Design review of a minibinder against MoaE

The binder covered a mixed surface on molybdenum cofactor biosynthesis protein MoaE from Thermoprotei: a helical face bearing tyrosines, leucine and charged side chains, and neighbouring strands and loops where tryptophans lay among acids and arginines. All structures and binding outcomes here were computed, and none was measured.

Target sequence: MTDLNEECVEYRLYQSKDPPDLGRILVELSRNAAERGLGGVVIYIGIVKNPVEGHKVEELYYEVYEEYTLRRFREIIDYLKKKYSIECIKIFHVKGETKPGDIATIIIAQSVGRRKAFETVAEAIELVKHATGIWKMEKRDDGVFWVLGDGERIKREERQI

Starting binder: VEELEQELRDAKTKKQVLMQKLAELKKYGEDNDRSEFFKEYYEEFIEALEKQIEEAEEELKKQ

Computed backbone of the complex, before any changes:
């Protein structure tokens, strides 16, 4: 079943070697502005970074629950479209192994005006980080940690030898 | 067997984290649509983790 707005709704999990094609997406956004008056675009890009704290980050891993996580992305989109009457929204998030510099997430909102787009993206970031079953695991020189959406770190309990 | 044991430890850790966040939300959270969205996630994922824990524990008994 196809909703009239589903051409402008897109969400997916991707491996770091296959990120979303921003060039294709920008062409679509430009066409929407020209044809539908949707000139207010906000794009959030989260990029894997080497932490500023005193520890070297060796690897980052994003554990996802594929079917559950994708369902939550759609529920977030539906909620935000209703709340803000946003015309277009896209949510992309990395899964699996990543390294500093890899694109971790892209969240896009497009509307007639910029205020709705900013508000939508700001809330989408929080919901994606905190309410979708995505768990970030940080492998540091001093241990392996789960990193929560609010930045809290919990040392992973590993087998004791 | 080692992978299953690690899966079990991870699931228990995640469950403990979410149970604490749910309790905090119930005690201090505002009654609005955004809080309901988080509550739904905590409750659904805790339930999924409980099932995962039960299945892992049962499988380990067969080992």
């Amino acid at each position: 079943m196809t909703d009239l707005n589903e051409e402008c709704v897109e969400y997916r999990l991707y491996q770091s070697k296959d990120p979303p094609d921003l060039g294709r997406i920008l062409v679509e956004l430009s066409r929407n502005a020209a044809e539908r008056g949707l000139g207010g675009v906000v794009i959030y890009i989260g990029i894997v970074k080497n932490p500023v704290e005193g520890h070297k980050v060796e690897e980052l891993y994003y554990e996802v629950y594929e079917e559950y996580t994708l369902r939550r992305f759609r529920e977030i989109i539906d909620y935000l479209k209703k709340k803000y009457s946003i015309e277009c929204i896209k949510i992309f998030h990395v899964k699996g192994e990543t390294k500093p510099g890899d694109i971790a997430t892209i969240i896009i909102a497009q509307s007639v005006g910029r205020r709705k787009a900013f508000e939508t993206v700001a809330e989408a970031i929080e919901l994606v980080k905190h309410a979708t079953g995505i768990w970030k695991m940080e492998k540091r020189d001093d241990g392996v940690f789960w990193v929560l959406g609010d930045g809290e770190r919990i040392k992973r309990e590993e087998r004791q030898i | 067997v080692e992978e299953l044991e690690q899966e079990l430890r991870d699931a228990k850790t995640k469950k403990q984290v979410l149970m604490q966040k749910l309790a905090e939300l119930k005690k201090y959270g505002e009654d609005n649509d955004r809080s309901e969205f988080f509550k739904e996630y905590y409750e659904e994922f805790i339930e999924a983790l409980e099932k995962q824990i039960e299945e892992a524990e049962e499988e380990l008994k067969k080992q």

The binder's first helix lay along the strands and loops, and its second along the helical face. Below, residues numbered 63 or higher are the target's, and lower numbers, including all mutations, are the binder's.

Design 1. With R34M + A48F, predicted binding improved on the starting binder. Arg34 had only grazed the target, whereas Met34 lay against Glu123 and Glu126. Phe48 reached the target's Tyr65, where alanine had made no lasting contact. Added nonpolar packing at either site may have helped. Both mutations were carried into the running best.

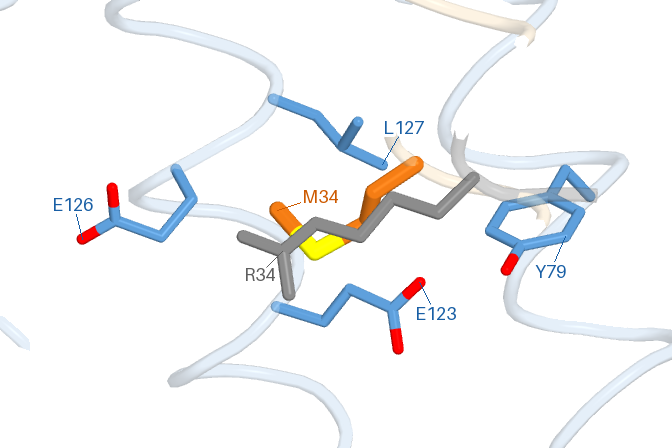
R34M near target Tyr79, Glu123, Glu126 and Leu127, with the old side chain gray, the new one orange and target residues blue. Only one of the repeated predictions is pictured each time, with dashes for its possible hydrogen bonds; the text counts only contacts that most of the models share.

Design 2. In silico, K14F + Y41L + F45E lowered affinity sharply. Phe14 stayed on the target's tryptophans but could not keep lysine's salt bridge to Glu63. Leu41 lost tyrosine's contacts with Tyr68, His130, Gly133 and Trp135, and Glu45 left Tyr65. Smaller or charged side chains probably fitted this aromatic patch less well.

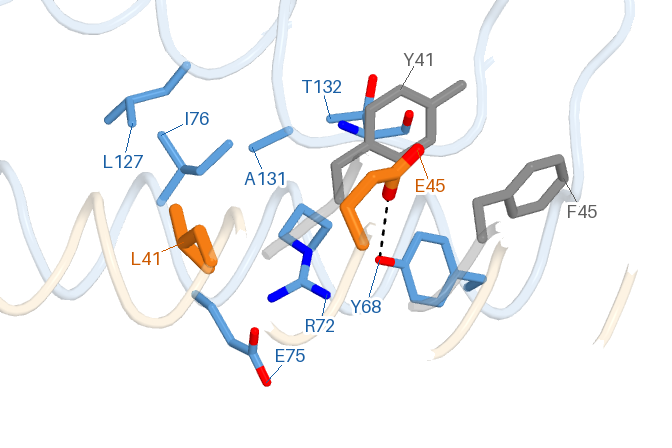
Y41L + F45E, the old binder laid onto the new pose, with target Tyr68, Arg72, Leu127 and Ala131.

Design 3. Under K14L + F48L, modelled binding was worse. Leu48 still touched Tyr65 and added Tyr68. Leu14 kept Trp135 and Trp146 but gave up the Glu63 salt bridge, the clearest loss and a plausible cause.

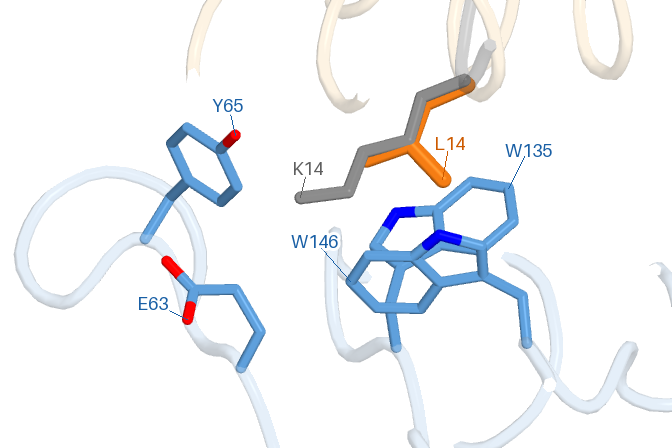
K14L with target Glu63, Tyr65, Trp135 and Trp146.

Design 4. Between the running best and R9K + D10S + F45H, the running best was predicted to bind far better. Arg9 had hydrogen-bonded to the Glu157 backbone and Asp10 had paired with Arg156, but their replacements hardly reached the target. His45 traded Tyr68 for a hydrogen bond to Trp135, apparently too little compensation.

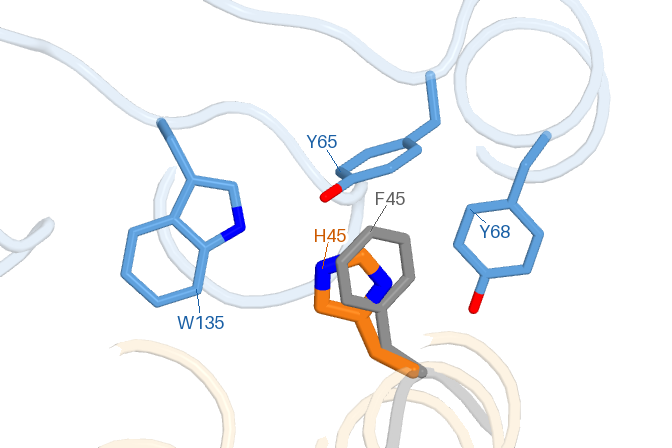
F45H with target Tyr65, Tyr68 and Trp135.

Design 5. E2N + D33V + E44I likely disfavored complex formation strongly in the model. Asn2 reduced the Arg159 salt bridge to a hydrogen bond, while Val33 kept the Tyr79 contact. Ile44 could neither hydrogen-bond to Tyr68 nor pair with Arg71 as glutamate had, suggesting that the lost charge pairs mattered.

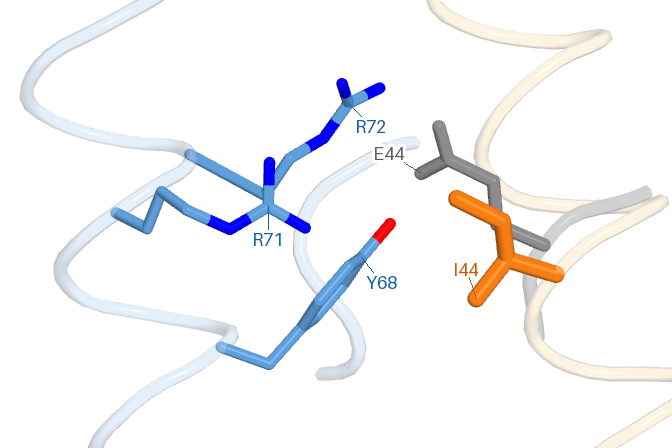
E44I with target Tyr68, Arg71 and Arg72.

Design 6. The E2A + K14D + K21M variant was predicted to be much less able to bind. It could not be placed reliably, so its contacts were unknown. The original residues had formed salt bridges with Arg159, Glu63 and the Asp150/Glu152 pair, respectively, and an acid at position 14 might also have repelled Glu63.

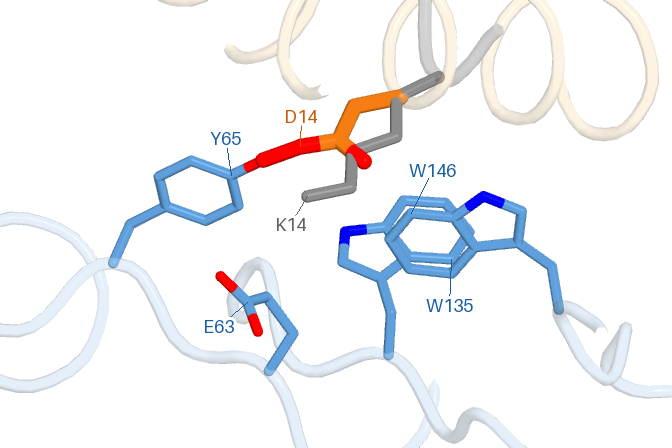
K14D with target Glu63, Tyr65, Trp135 and Trp146.

Design 7. With F38Y + E40W + Y42R, computed binding deteriorated greatly. Tyr38 met Leu127 instead of His130 and Ala131, Trp40 forfeited the Arg72 salt bridge, and Arg42 found no steady partner. The binder's Phe37 also left Arg72, suggesting that the second helix had shifted.

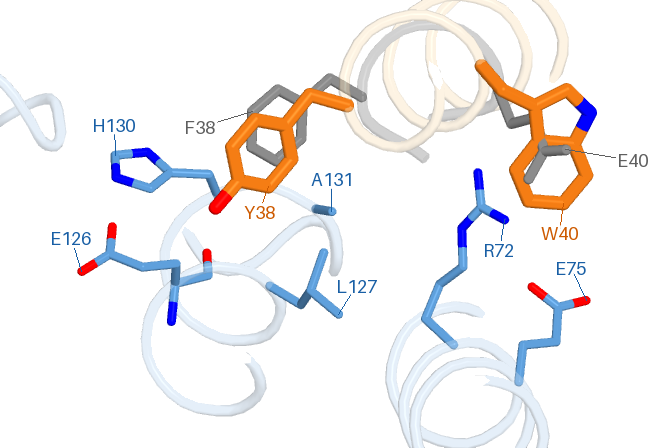
F38Y + E40W with target Arg72, Glu75, Leu127, His130 and Ala131.

Design 8. In silico, K14R + Y41I + F45L cut affinity steeply. Arg14 preserved the Glu63 salt bridge and the tryptophan contacts. Ile41, however, moved to Arg72 and kept only Ala131 of tyrosine's partners, while Leu45 lost Tyr65. As in design 2, removing these rings was the likelier fault.

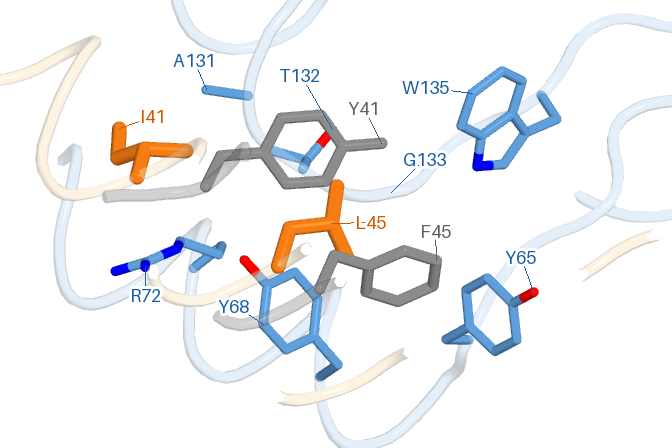
Y41I + F45L with target Tyr65, Tyr68, Arg72, Ala131 and Trp135.

Design 9. Under K21Y + M34L + E44V, predicted binding was far worse. Tyr21 abandoned the salt bridges to Asp150 and Glu152, and Leu34 exchanged Glu126 for Leu127. Val44 still touched Tyr68 but lacked the carboxylate for bonding to it or to Arg71. The polar losses probably outweighed any new packing.

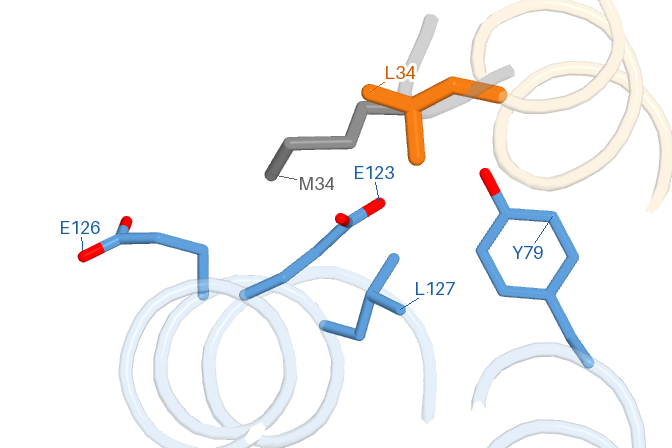
M34L with target Tyr79, Glu123, Glu126 and Leu127.

Design 10. Against E5R + D10Y, the running best was the better predicted binder. Position 5 stayed off the target. Tyr10 hydrogen-bonded to Arg156 and Glu157 but lost aspartate's salt bridge, and the binder's Gln6 came away from those same residues. The bulky ring may have crowded this loop.

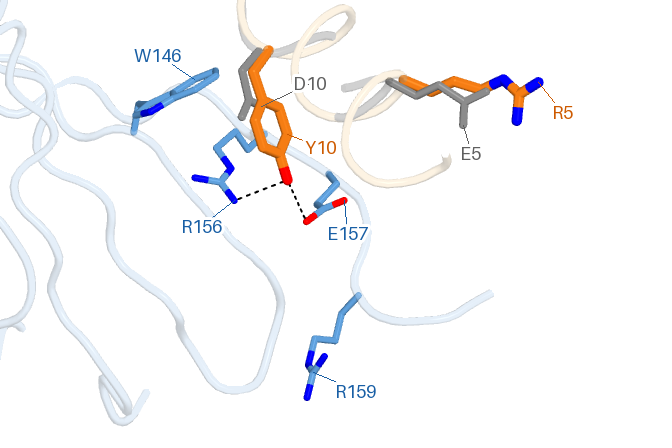
E5R + D10Y with target Trp146, Arg156, Glu157 and Arg159.

Design 11. Q6F + Y41S + E44P was computed to disfavor complex formation heavily. No trustworthy pose emerged. The mutations removed Gln6's bond to the Glu157 backbone, Tyr41's broadly engaged ring and Glu44's charge, and proline may have distorted the second helix.

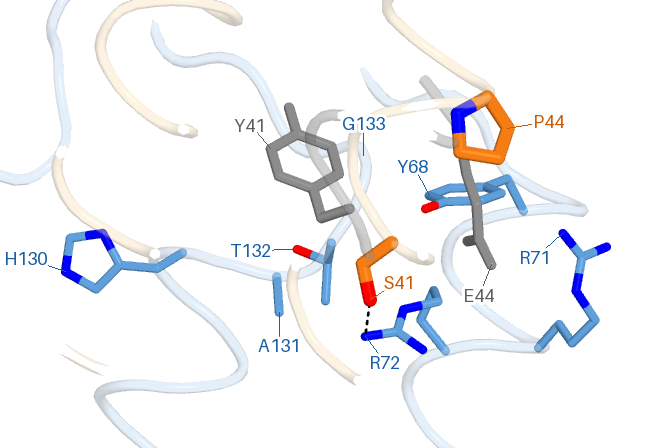
Y41S + E44P with target Tyr68, Arg71, His130, Ala131 and Gly133.

Design 12. The E5I + K14F variant was expected to be far less able to bind. Ile5, like the glutamate before it, had no stable contact. Phe14 rested against Tyr65 and the tryptophans but left Glu63 without its partner, suggesting that aromatic packing could not replace the charge.

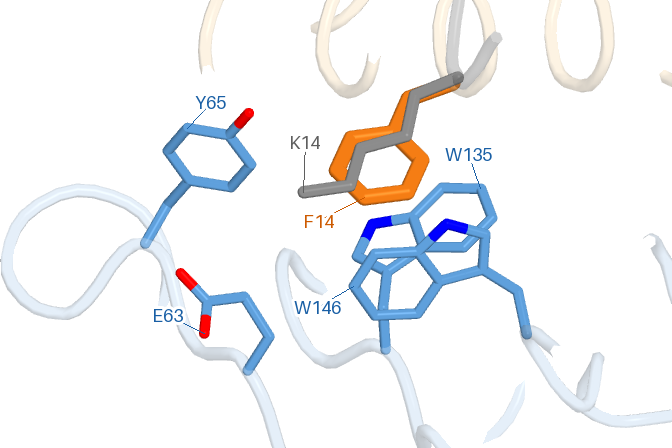
K14F with target Glu63, Tyr65, Trp135 and Trp146.

Design 13. With D31K + F37Q + E44D, predicted binding improved. Lys31, in the binder's loop, stayed clear of the target. Gln37 kept Tyr79 and Leu127 but shed Arg72, Glu75 and Ile76, and Asp44 retained glutamate's bonds to Tyr68 and Arg71. The binder's Asp33 moved from Tyr79 into a salt bridge with Lys83, which may have helped, though no mutation could be credited alone. This became the running best.

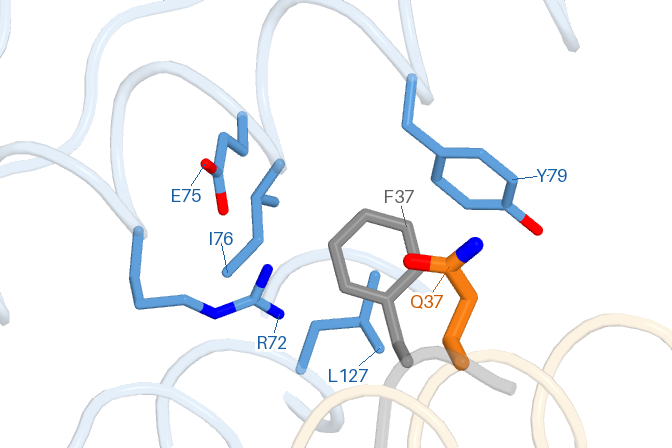
F37Q with target Arg72, Glu75, Ile76, Tyr79 and Leu127.

Design 14. In silico, E5I + L49Y reduced affinity greatly. Ile5 merely brushed Arg159, while Tyr49 met Tyr65 more fully than leucine had and hydrogen-bonded to Trp135. Elsewhere the Glu2–Arg159 and Asp33–Lys83 salt bridges disappeared, so the local gain may have unsettled distant contacts.

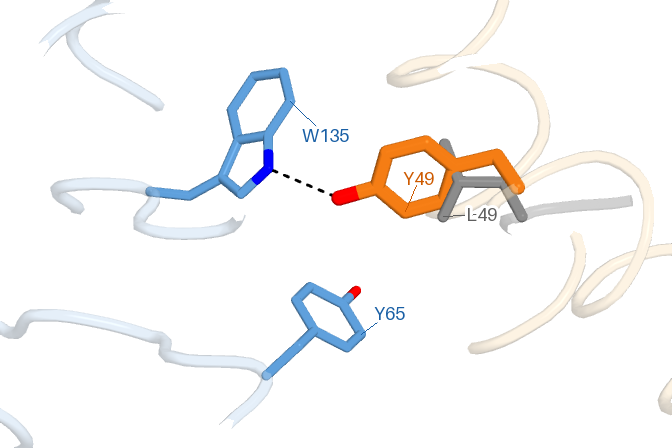
L49Y with target Tyr65 and Trp135.

Design 15. Under K14F + V17I + K21R, modelled binding was much worse. Ile17 added Leu148, and Arg21 paired with Asp150, which Lys21 now only skimmed. Those gains apparently did not offset Phe14's loss of Glu63, Trp146 and the hydrogen bond to Tyr65, or Glu2's departure from Arg159.

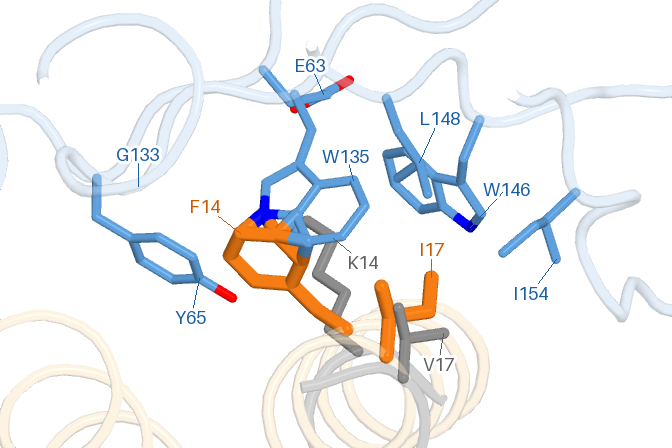
K14F + V17I with target Glu63, Tyr65, Trp135, Trp146, Leu148 and Ile154.

Design 16. Compared with Q37F + F45E + L49Y, the running best was predicted to bind far more strongly. Phe37 regained Ile76 and Tyr49 again bonded to Trp135. Glu45 lost Tyr65 and Gly133, however, and the binder's Tyr41 left Tyr68 and Gly133, suggesting a disrupted aromatic cluster.

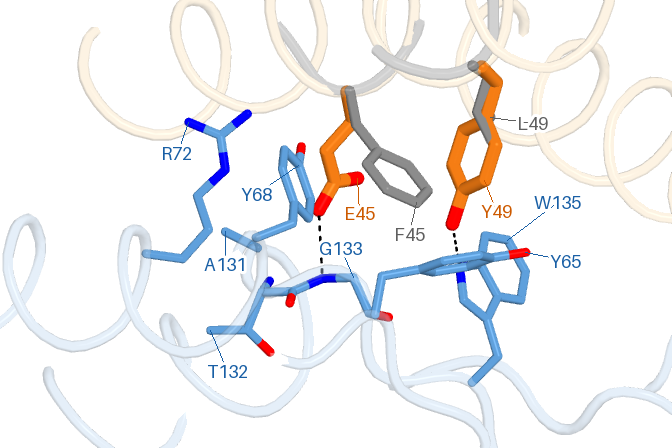
F45E + L49Y with target Tyr65, Tyr68, Gly133 and Trp135.

Design 17. E5I + M19Q + Q37F was predicted to hinder complex formation severely. Positions 5 and 19 remained off the target. Phe37 recovered broad packing, including Arg72, Glu75 and Ile76, but Asp33 lost Lys83 and Met34 lost Glu126. The ring may have displaced its neighbours, though Ile5, present only in poorly faring designs, could also have contributed.

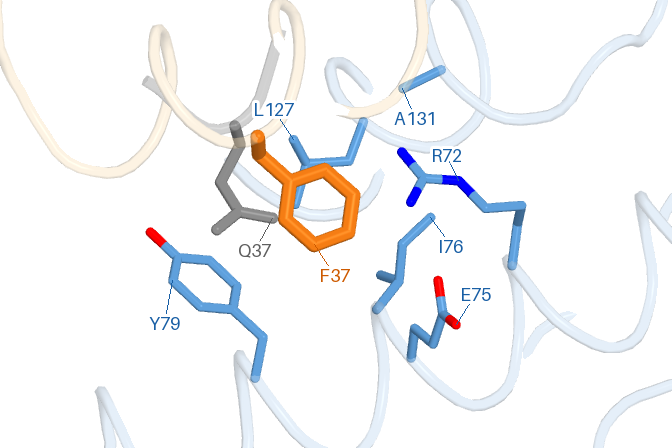
Q37F with target Arg72, Glu75, Ile76, Tyr79, Leu127 and Ala131.

The best overall was design 13, carrying D31K + R34M + F37Q + E44D + A48F. It had a confidently modelled interface and was predicted to bind far better than the start.

Final binder: VEELEQELRDAKTKKQVLMQKLAELKKYGEKNDMSEQFKEYYEDFIEFLEKQIEEAEEELKKQ

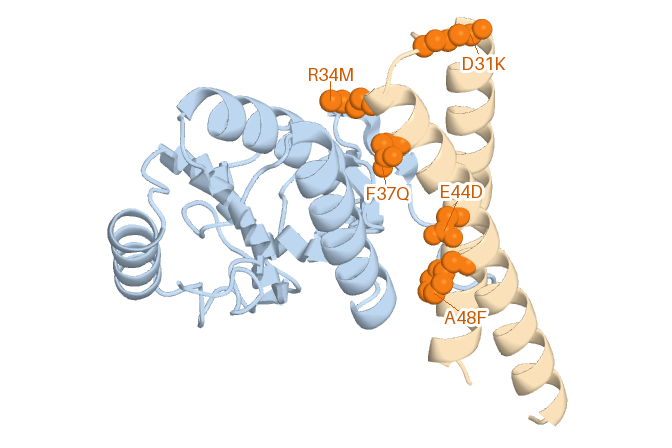
The final complex, with the target pale blue, the binder pale orange and side chains that differ from the start as orange spheres.

Mutations always came in groups, so preferences at single positions remained inferences. On the binder's first helix, the predictions favored Lys14, whose chain lay on the target's Trp135 and Trp146 while its charge met Glu63. They also favored acids at 2 and 10 facing Arg159 and Arg156, with Gln6 and Arg9 along the same loop and nonpolar Val17 and Leu18 on Trp135.

On the second helix, they favored aromatic rings at 38, 41, 45 and 48, covering the target's Tyr65, Tyr68 and the stretch from His130 to Gly133. An acid at 44 suited Tyr68 and Arg71, while Asp33, Met34 and Gln37 suited the region around Lys83, Glu123 and Tyr79. The predictions argued against removing the positive charge at 14, replacing the rings at 41 and 45, making 44 nonpolar, or adding bulk that gained local contact at the expense of existing salt bridges.